Engineer: This site on a DUF1653 domain-containing protein mixes hydrophobic side chains on a helix and strands with charged groups and exposed backbone. How does a nanobody cover the greasy parts without leaving polar groups unpaired?

The target is: MNPRIVFARSAQKHSYTLADVTHAFVNATRTEVYEQGGDVIYKFTGLHHGDPLVPSIEVIMKRTPDDALVVFHVNAEQGGFWDRPVEEQLDDTNE

The starting nanobody is: EVQLVESGGGLVQAGGSLRLSCVASGITVSRAVLAWYRQPPGNERDWVATIIGSFTFYADSVKGRFTVSRDNAKNTLYLQMNSLEPEDTATYYCWDFQYQIWGQGTLVTVSS

Modelled complex:
């Protein structure tokens, strides 16, 4: 994989891999995309390899202006994901 | 309104090459997450390739033979298909991640 794709520490709490994230975004079920401070934020849910115990996962990642991908959050899809503000997982770095 | 329109499909001999186009409107291809999928006759739609920024991702079955790219001035996504095999015969679809919109598809037939 390209070395400019990284998992932030917040995304390392669970044993999900880049392959899991890739599978979910090609099988996305709901997506939200917006810009924040020069970054592009991708928030989505998608399928998890057809695993009946974890049928879908939730992901937040960003693309930086210098074209790196950072996965900030990946977990089994849970209620409330779409109600939580993405900003709670990002530092206030605009200042 | 977001639209994706594929073209460039046709009949080609095994070992040949073909370039597919997907012209977008209502989205900016340079900022989008875009993908190609294909549906072989009588089968489910399979992922082929995705482009995000400078990153490209390919299904194992097409790695080394297919290349996804874009032309920002024409707001167009391309799929360059080389070393085509009969197993590549399918309707090819362009897809946008943000809006989850599909194109109408373009048929590629690879004859032996």
């Amino acid at each position: 994989m390209n070395p400019r794709i990284v998992f932030a520490r917040s995304a390392q709490k669970h044993s999900y891999t880049l392959a899991d994230v890739t599978h979910a975004f090609v099988n996305a079920t709901r997506t939200e995309v917006y810009e924040q401070g020069g970054d592009v934020i991708y928030k989505f849910t998608g399928l998890h390899h057809g695993d009946p115990l974890v049928p879908s996962i939730e992901v937040i990642m960003k693309r930086t202006p210098d074209d790196a991908l950072v996965v900030f959050h990946v977990n089994a899809e849970q209620g409330g994901f779409w109600d939580r503000p993405v900003e709670e997982q990002l530092d206030d770095t605009n200042e | 309104e977001v639209q994706l329109v594929e073209s460039g499909g046709g009949l080609v001999q095994a070992g040949g090459s073909l370039r597919l186009s997907c012209v977008a409107s209502g989205i900016t291809v340079s900022r989008a997450v875009l993908a190609w999928y294909r549906q072989p006759p009588g089968n489910e739609r399979d992922w082929v390739a995705t482009i995000i920024g400078s990153f490209t991702f390919y299904a194992d079955s097409v790695k080394g033979r297919f290349t996804v790219s874009r032309d920002n001035a024409k707001n167009t996504l391309y799929l360059q298909m080389n070393s085509l095999e009969p197993e590549d015969t399918a309707t090819y679809y362009c897809w946008d991640f943000q809006y989850q919109i599909w194109g109408q598809g373009t048929l590629v037939t690879v004859s032996s």

Analyst: That is the balance to follow. All structures and outcomes here come from prediction, and none is confirmed by experiment. Numbering is sequential along each chain, rather than by an antibody scheme.

At the start, the binder's CDR2 lies against target I5, F25 and L69, while CDR3 meets the strand carrying target T31 and V33. In CDR1, binder R31 forms a salt bridge with target E35.

Engineer: What does I52Q/Q100R, in the binder's CDR2 and CDR3, do?

Analyst: It comes out behind in the prediction, with a different pose. Binder I52 rests on target F25 and L69; glutamine keeps F25 but trades L69 for a hydrogen bond to T31. Binder Q100 bonds to the target's A28 backbone, whereas arginine lands on target P3 and I5. Neither replacement can be blamed separately.

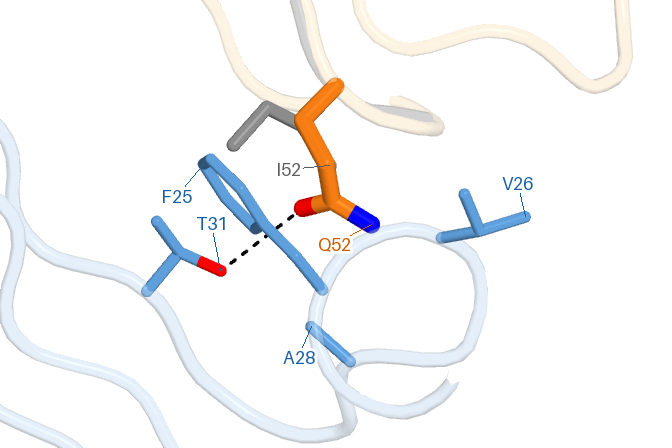
I52Q near target F25, V26, A28 and T31, with the old binder laid onto the new pose, the old side chain gray, the new one orange and the target blue. Throughout, dashed lines are the polar contacts of just the one model drawn; some don't hold up in repeat predictions, and the text doesn't count them.

Engineer: And F55Y, in CDR2?

Analyst: That is predicted to be neutral. The phenylalanine lies across target N2, R4, I5 and D67 through L69. Tyrosine touches fewer of these but hydrogen-bonds to the backbone of R4 and D67, perhaps an even trade. The starting sequence remains the best design so far.

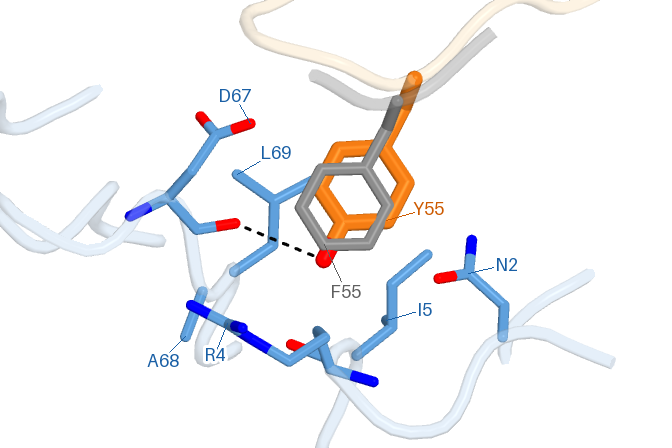
F55Y among target N2, R4, I5, D67, A68 and L69.

Engineer: How does F57R, further along that loop, fare?

Analyst: It falls far behind in the prediction. The original ring leans on target I5, and with arginine no reliable pose emerges. A charged group probably suits that hydrophobic neighbor poorly.

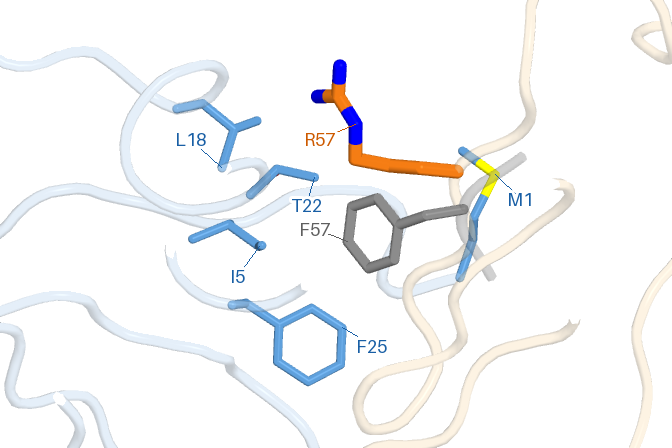
F57R with target I5, L18, T22 and F25.

Engineer: What about Q98F in CDR3?

Analyst: This candidate is predicted to be strongly deleterious. The glutamine touches target V33, and its backbone bonds to target T31. With phenylalanine the complex has no dependable arrangement, so poor accommodation of the ring is only a guess.

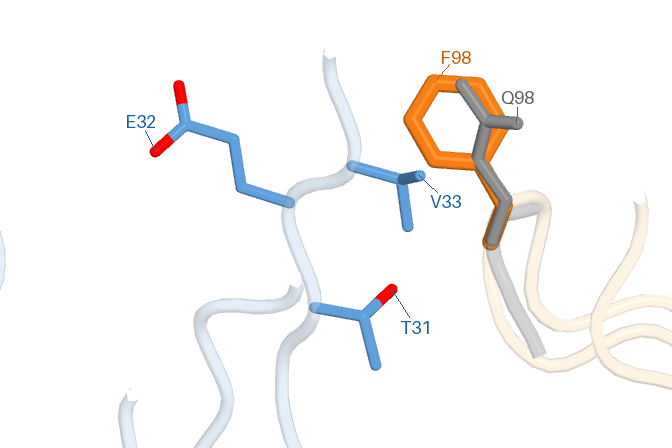
Q98F laid onto the earlier design's pose, beside target T31, E32 and V33.

Engineer: Suppose the replacement is F57V?

Analyst: Valine comes out behind in the prediction. It touches target T22 instead of I5, and binder F55 and F97 also shed some packing. Being hydrophobic seems insufficient here without the ring's reach.

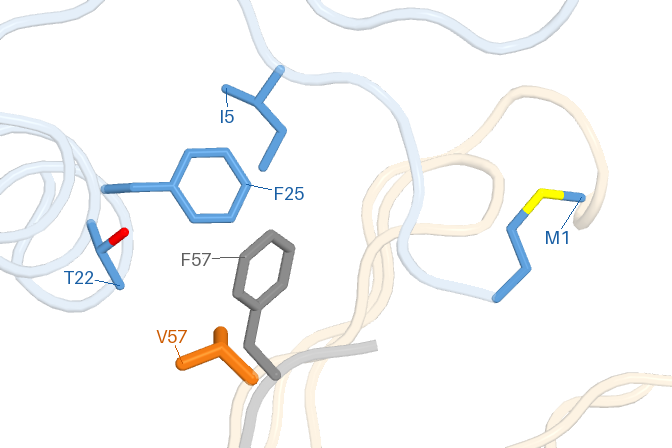
F57V near target I5, T22 and F25.

Engineer: What happens with S54G in CDR2?

Analyst: It is predicted to be deleterious. Serine bonds to target D67 through both backbone and side chain, and glycine keeps only the backbone bond. The missing hydroxyl, or a looser loop, could explain the cost.

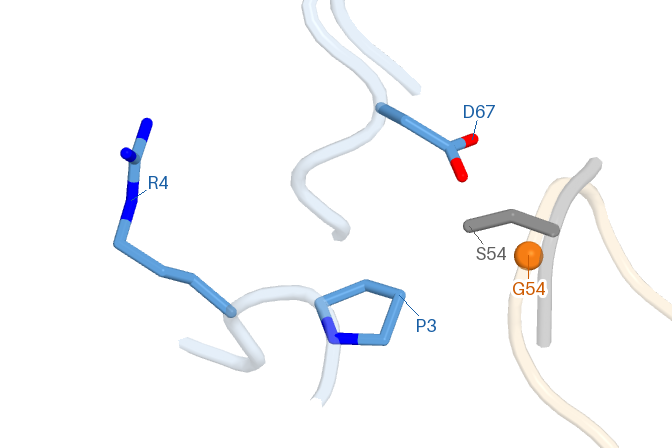
S54G beside target P3, R4 and D67.

Engineer: And F97R, in CDR3?

Analyst: Arginine comes out ahead in the prediction, making this the best design so far. Phenylalanine contacts target F25, T31, V33, Y42 and F44. Arginine gives up V33, Y42 and F44, but adds A28 and hydrogen-bonds to the F25 backbone. Its long stem can pack while its tip donates to a carbonyl, which plausibly suits the helix end.

Elsewhere, binder S30 and R31 gain backbone bonds to target R63 and Y42, while binder Y37 and S54 each lose a hydrogen bond, so the effect may extend across the interface.

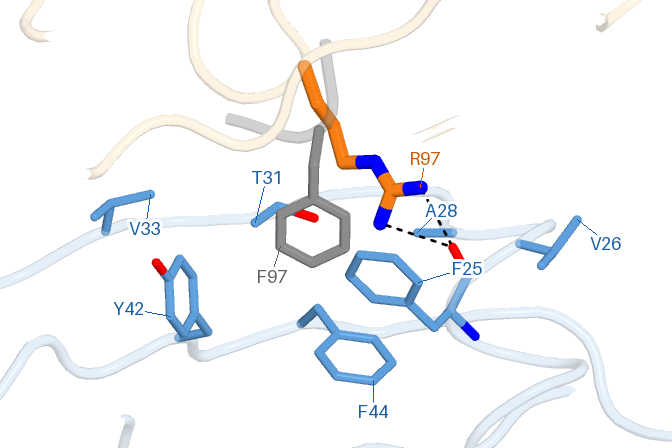
F97R with target F25, V26, A28, T31, V33, Y42 and F44.

Engineer: Building on that, what does S54R/R97Y give?

Analyst: The pair is predicted to be strongly deleterious. Binder S54 only grazes target P3 and D67 at this stage, while R97 holds the target's F25 backbone. With both replaced there is no trustworthy pose, and their effects cannot be separated.

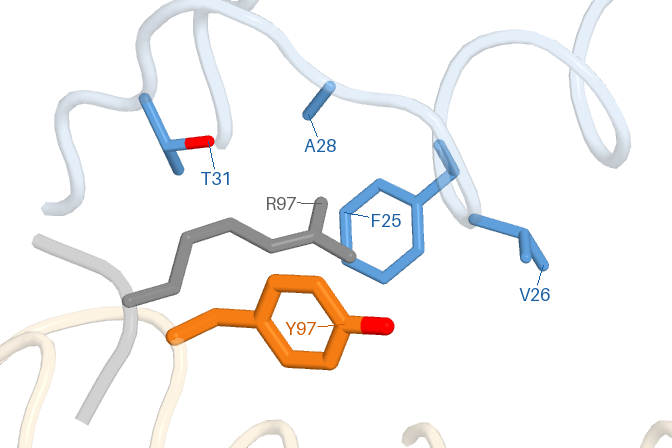
R97Y near target F25, V26, A28 and T31.

Engineer: How about R97V alone?

Analyst: In the prediction it comes out far behind, again without a settled pose. Valine cannot supply arginine's side-chain bond to target F25, and is probably too short to offer much packing instead.

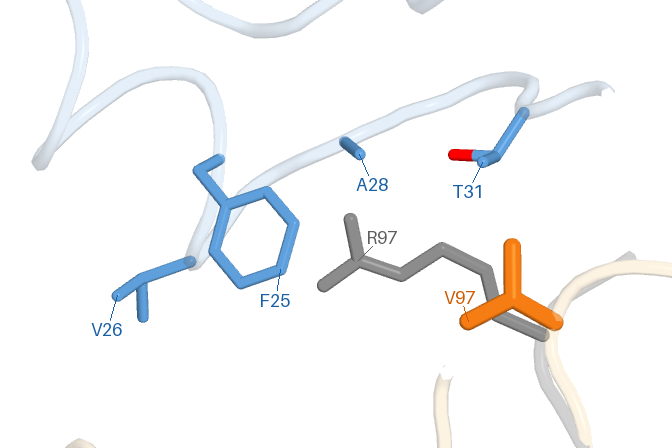
R97V laid onto the earlier design's pose, with target F25, V26, A28 and T31.

Engineer: Where does I52L/Q98K land?

Analyst: Far behind in the prediction. Leucine keeps isoleucine's contacts with target F25 and Y42 and adds R63 and L69. Lysine, however, loses glutamine's contact with target E32 and its bond to the target's V33 backbone. The salt bridge from binder R31 to target E35 also disappears. This candidate cannot tell us which replacement is responsible.

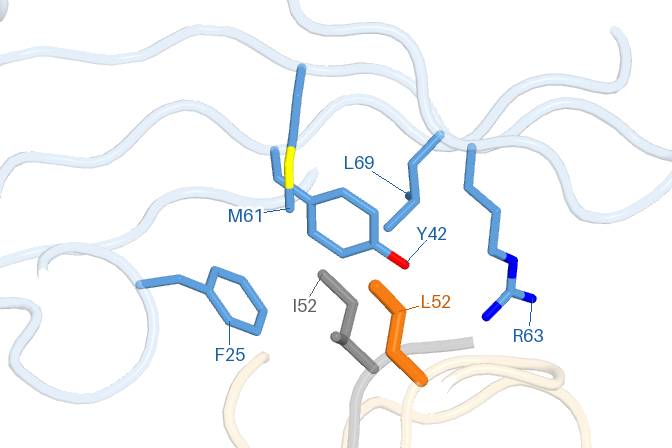
I52L among target F25, Y42, M61, R63 and L69.

Engineer: What about Q98R by itself?

Analyst: It is predicted to be deleterious. Like lysine, arginine only touches target V33, losing the bond to its backbone and the E32 contact. Binder R31 also lets go of target V40 and Y42. Glutamine's neutral amide appears to fit this strand better than a longer cation, despite the nearby glutamate.

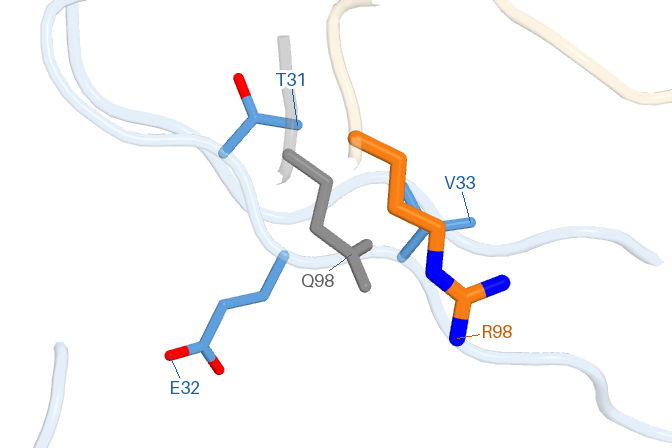
Q98R beside target T31, E32 and V33.

Engineer: And R97M?

Analyst: Methionine comes out behind in the prediction. It retains packing against target F25, A28 and T31 and adds F44, but cannot make the F25 backbone bond. Binder Y37 and S54 regain their hydrogen bonds, apparently without making up the difference.

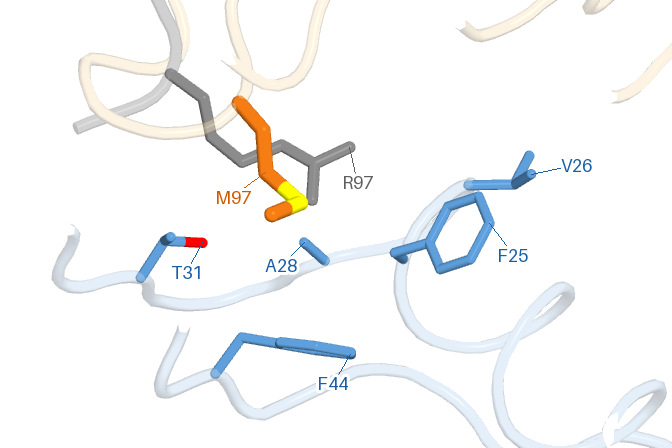
R97M with target F25, V26, A28, T31 and F44.

Engineer: What does S30D/I52L, in CDR1 and CDR2, do?

Analyst: This pair is predicted to be beneficial and becomes the best design so far, with R97 retained. Aspartate keeps serine's backbone bond to target R63 and adds a salt bridge to it. Leucine extends the packing on target F25 and Y42 to L69. Both charge pairing and a closer hydrophobic fit are plausible contributors, but neither is isolated.

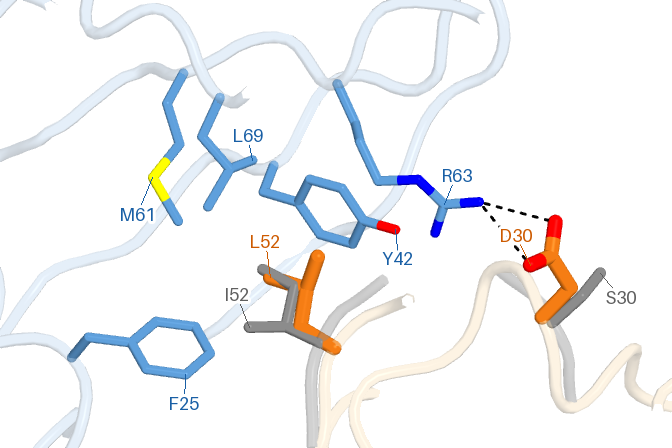
S30D/I52L with target F25, Y42, M61, R63 and L69.

Engineer: From there, what about D30S/F55T?

Analyst: The prediction puts it far behind. Returning to serine removes the salt bridge with target R63. Threonine touches just target N2 and L69, where phenylalanine spans P3 through I5 and D67 through L69. Either loss could matter.

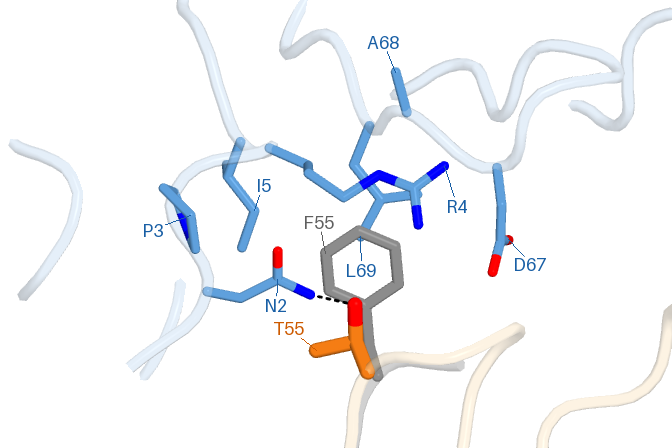
F55T near target N2, P3, R4, I5, D67, A68 and L69.

Engineer: How does L52F fare?

Analyst: It is predicted to be strongly deleterious. The ring keeps leucine's partners, target F25, Y42 and L69, and adds M61. Yet binder T50 loses target F25, and binder F55 loses target R4 and A68. The extra bulk may push its neighbors out of place.

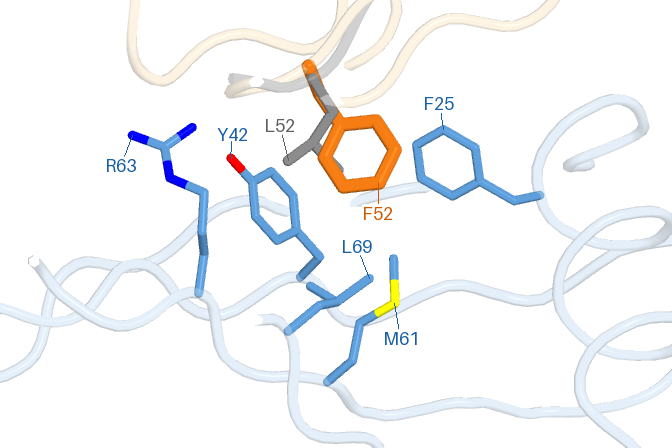
L52F among target F25, Y42, M61, R63 and L69.

Engineer: And R97T?

Analyst: Threonine comes out behind in the prediction. Arginine now bonds to target T31 as well as the F25 backbone, while threonine merely touches T31. Binder Q100 picks up a bond to the target's T29 backbone, but a short polar side chain seems unable to replace arginine's reach.

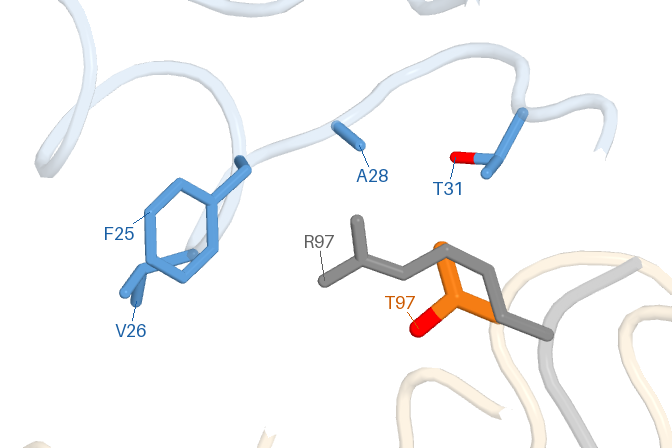
R97T beside target F25, V26, A28 and T31.

Engineer: What happens with F55N?

Analyst: It is predicted to be beneficial, and joins D30, L52 and R97 in the best design so far. Asparagine gives up the ring's packing on target I5 and A68, keeps P3 and L69, and hydrogen-bonds to the backbone of R4 and D67. Binder S54 and T56 also gain backbone bonds to target N2.

Tyrosine reaches the same R4 and D67 backbone in an earlier design with no predicted gain, so those bonds are unlikely to be the whole explanation. The compact amide may let the loop settle closer.

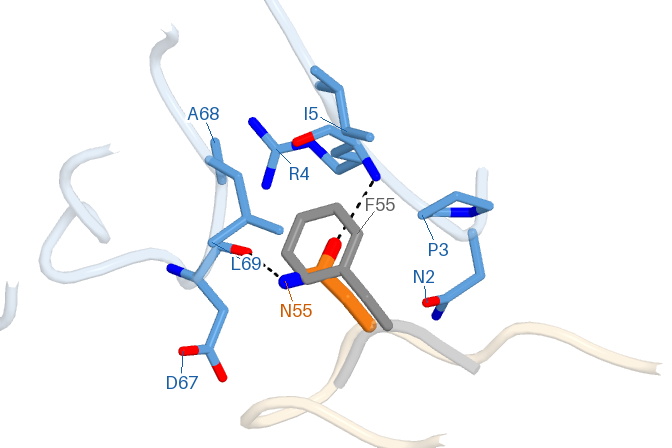
F55N with target N2, P3, R4, I5, D67, A68 and L69.

Engineer: What does R97M do in this design?

Analyst: Here it comes out far behind in the prediction. Methionine cannot reproduce arginine's side-chain bonds to target F25 and T31, and no convincing pose is found. The contacts do not explain why the penalty is larger than before.

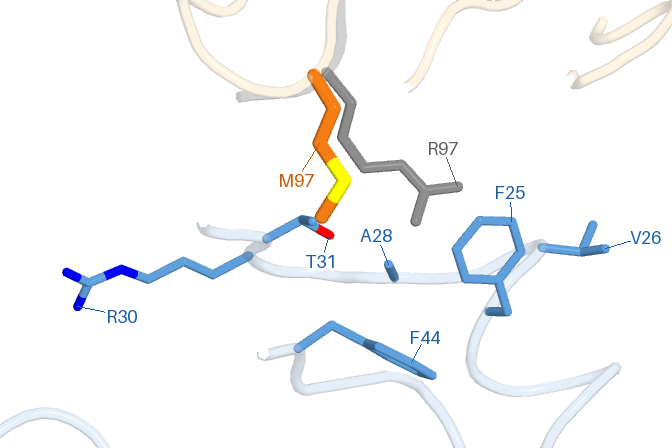
R97M laid onto the earlier design's pose, near target F25, V26, A28, T31 and F44.

Engineer: And T56N/F57A in CDR2?

Analyst: Together they are predicted to be strongly deleterious. Binder T56 has a backbone bond to target N2, whereas asparagine makes no lasting contact. Binder F57 covers target P3, I5, T22, F25 and V26, while alanine only brushes V26. Binder S54 also loses its backbone bond to target D67. Losing the ring fits the other results at 57, though T56N may contribute.

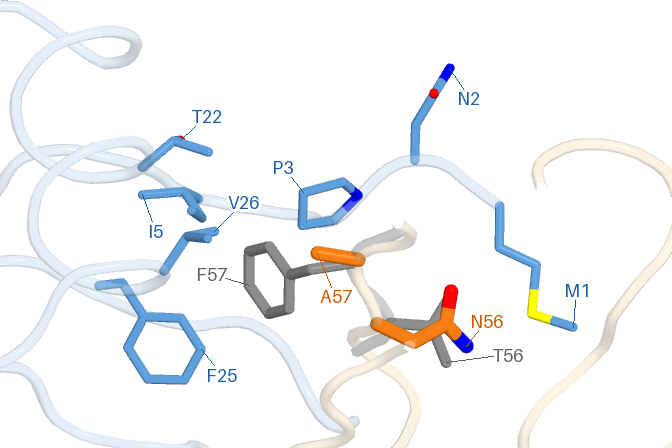
T56N/F57A with target N2, P3, I5, T22, F25 and V26.

Engineer: Which design is best overall?

Analyst: The one carrying S30D/I52L/F55N/F97R. It comes out far ahead of the start in the prediction, with a confidently modelled interface.

Its sequence is: EVQLVESGGGLVQAGGSLRLSCVASGITVDRAVLAWYRQPPGNERDWVATILGSNTFYADSVKGRFTVSRDNAKNTLYLQMNSLEPEDTATYYCWDRQYQIWGQGTLVTVSS

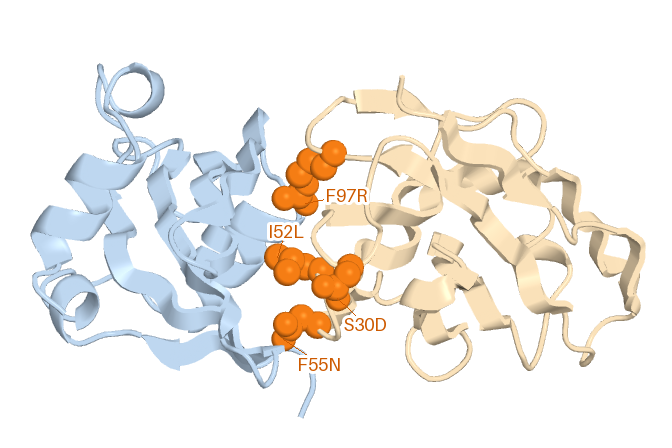
The whole final complex, with the target pale blue, the binder pale orange and the side chains that differ from the start as orange spheres.

Engineer: So what does this target want from a binder?

Analyst: The predictions favor a fitted hydrophobic center surrounded by polar contacts, many to backbone. Binder V33, T50, L52 and F57 gather around target F25, with W47 on target V26. Position 57 does best with its aromatic ring, and 52 with an aliphatic side chain.

Around that center, they favor arginine at binder 97 for the target's F25 backbone and T31, and glutamine at 98 for the target's V33 backbone. Small polar residues, S54 and N55, suit the region around target N2, R4 and D67. Binder D30 and R31 complement target R63 and E35, although D30's predicted benefit appears only together with L52.

They disfavor a ring at binder 52, a small or charged residue at 57, glycine at 54, aromatic or basic replacements at 98, and trading R97 for a short or nonpolar side chain. Touching more of this target does not reliably improve the prediction, so each replacement needs judging by what its neighbors keep as well.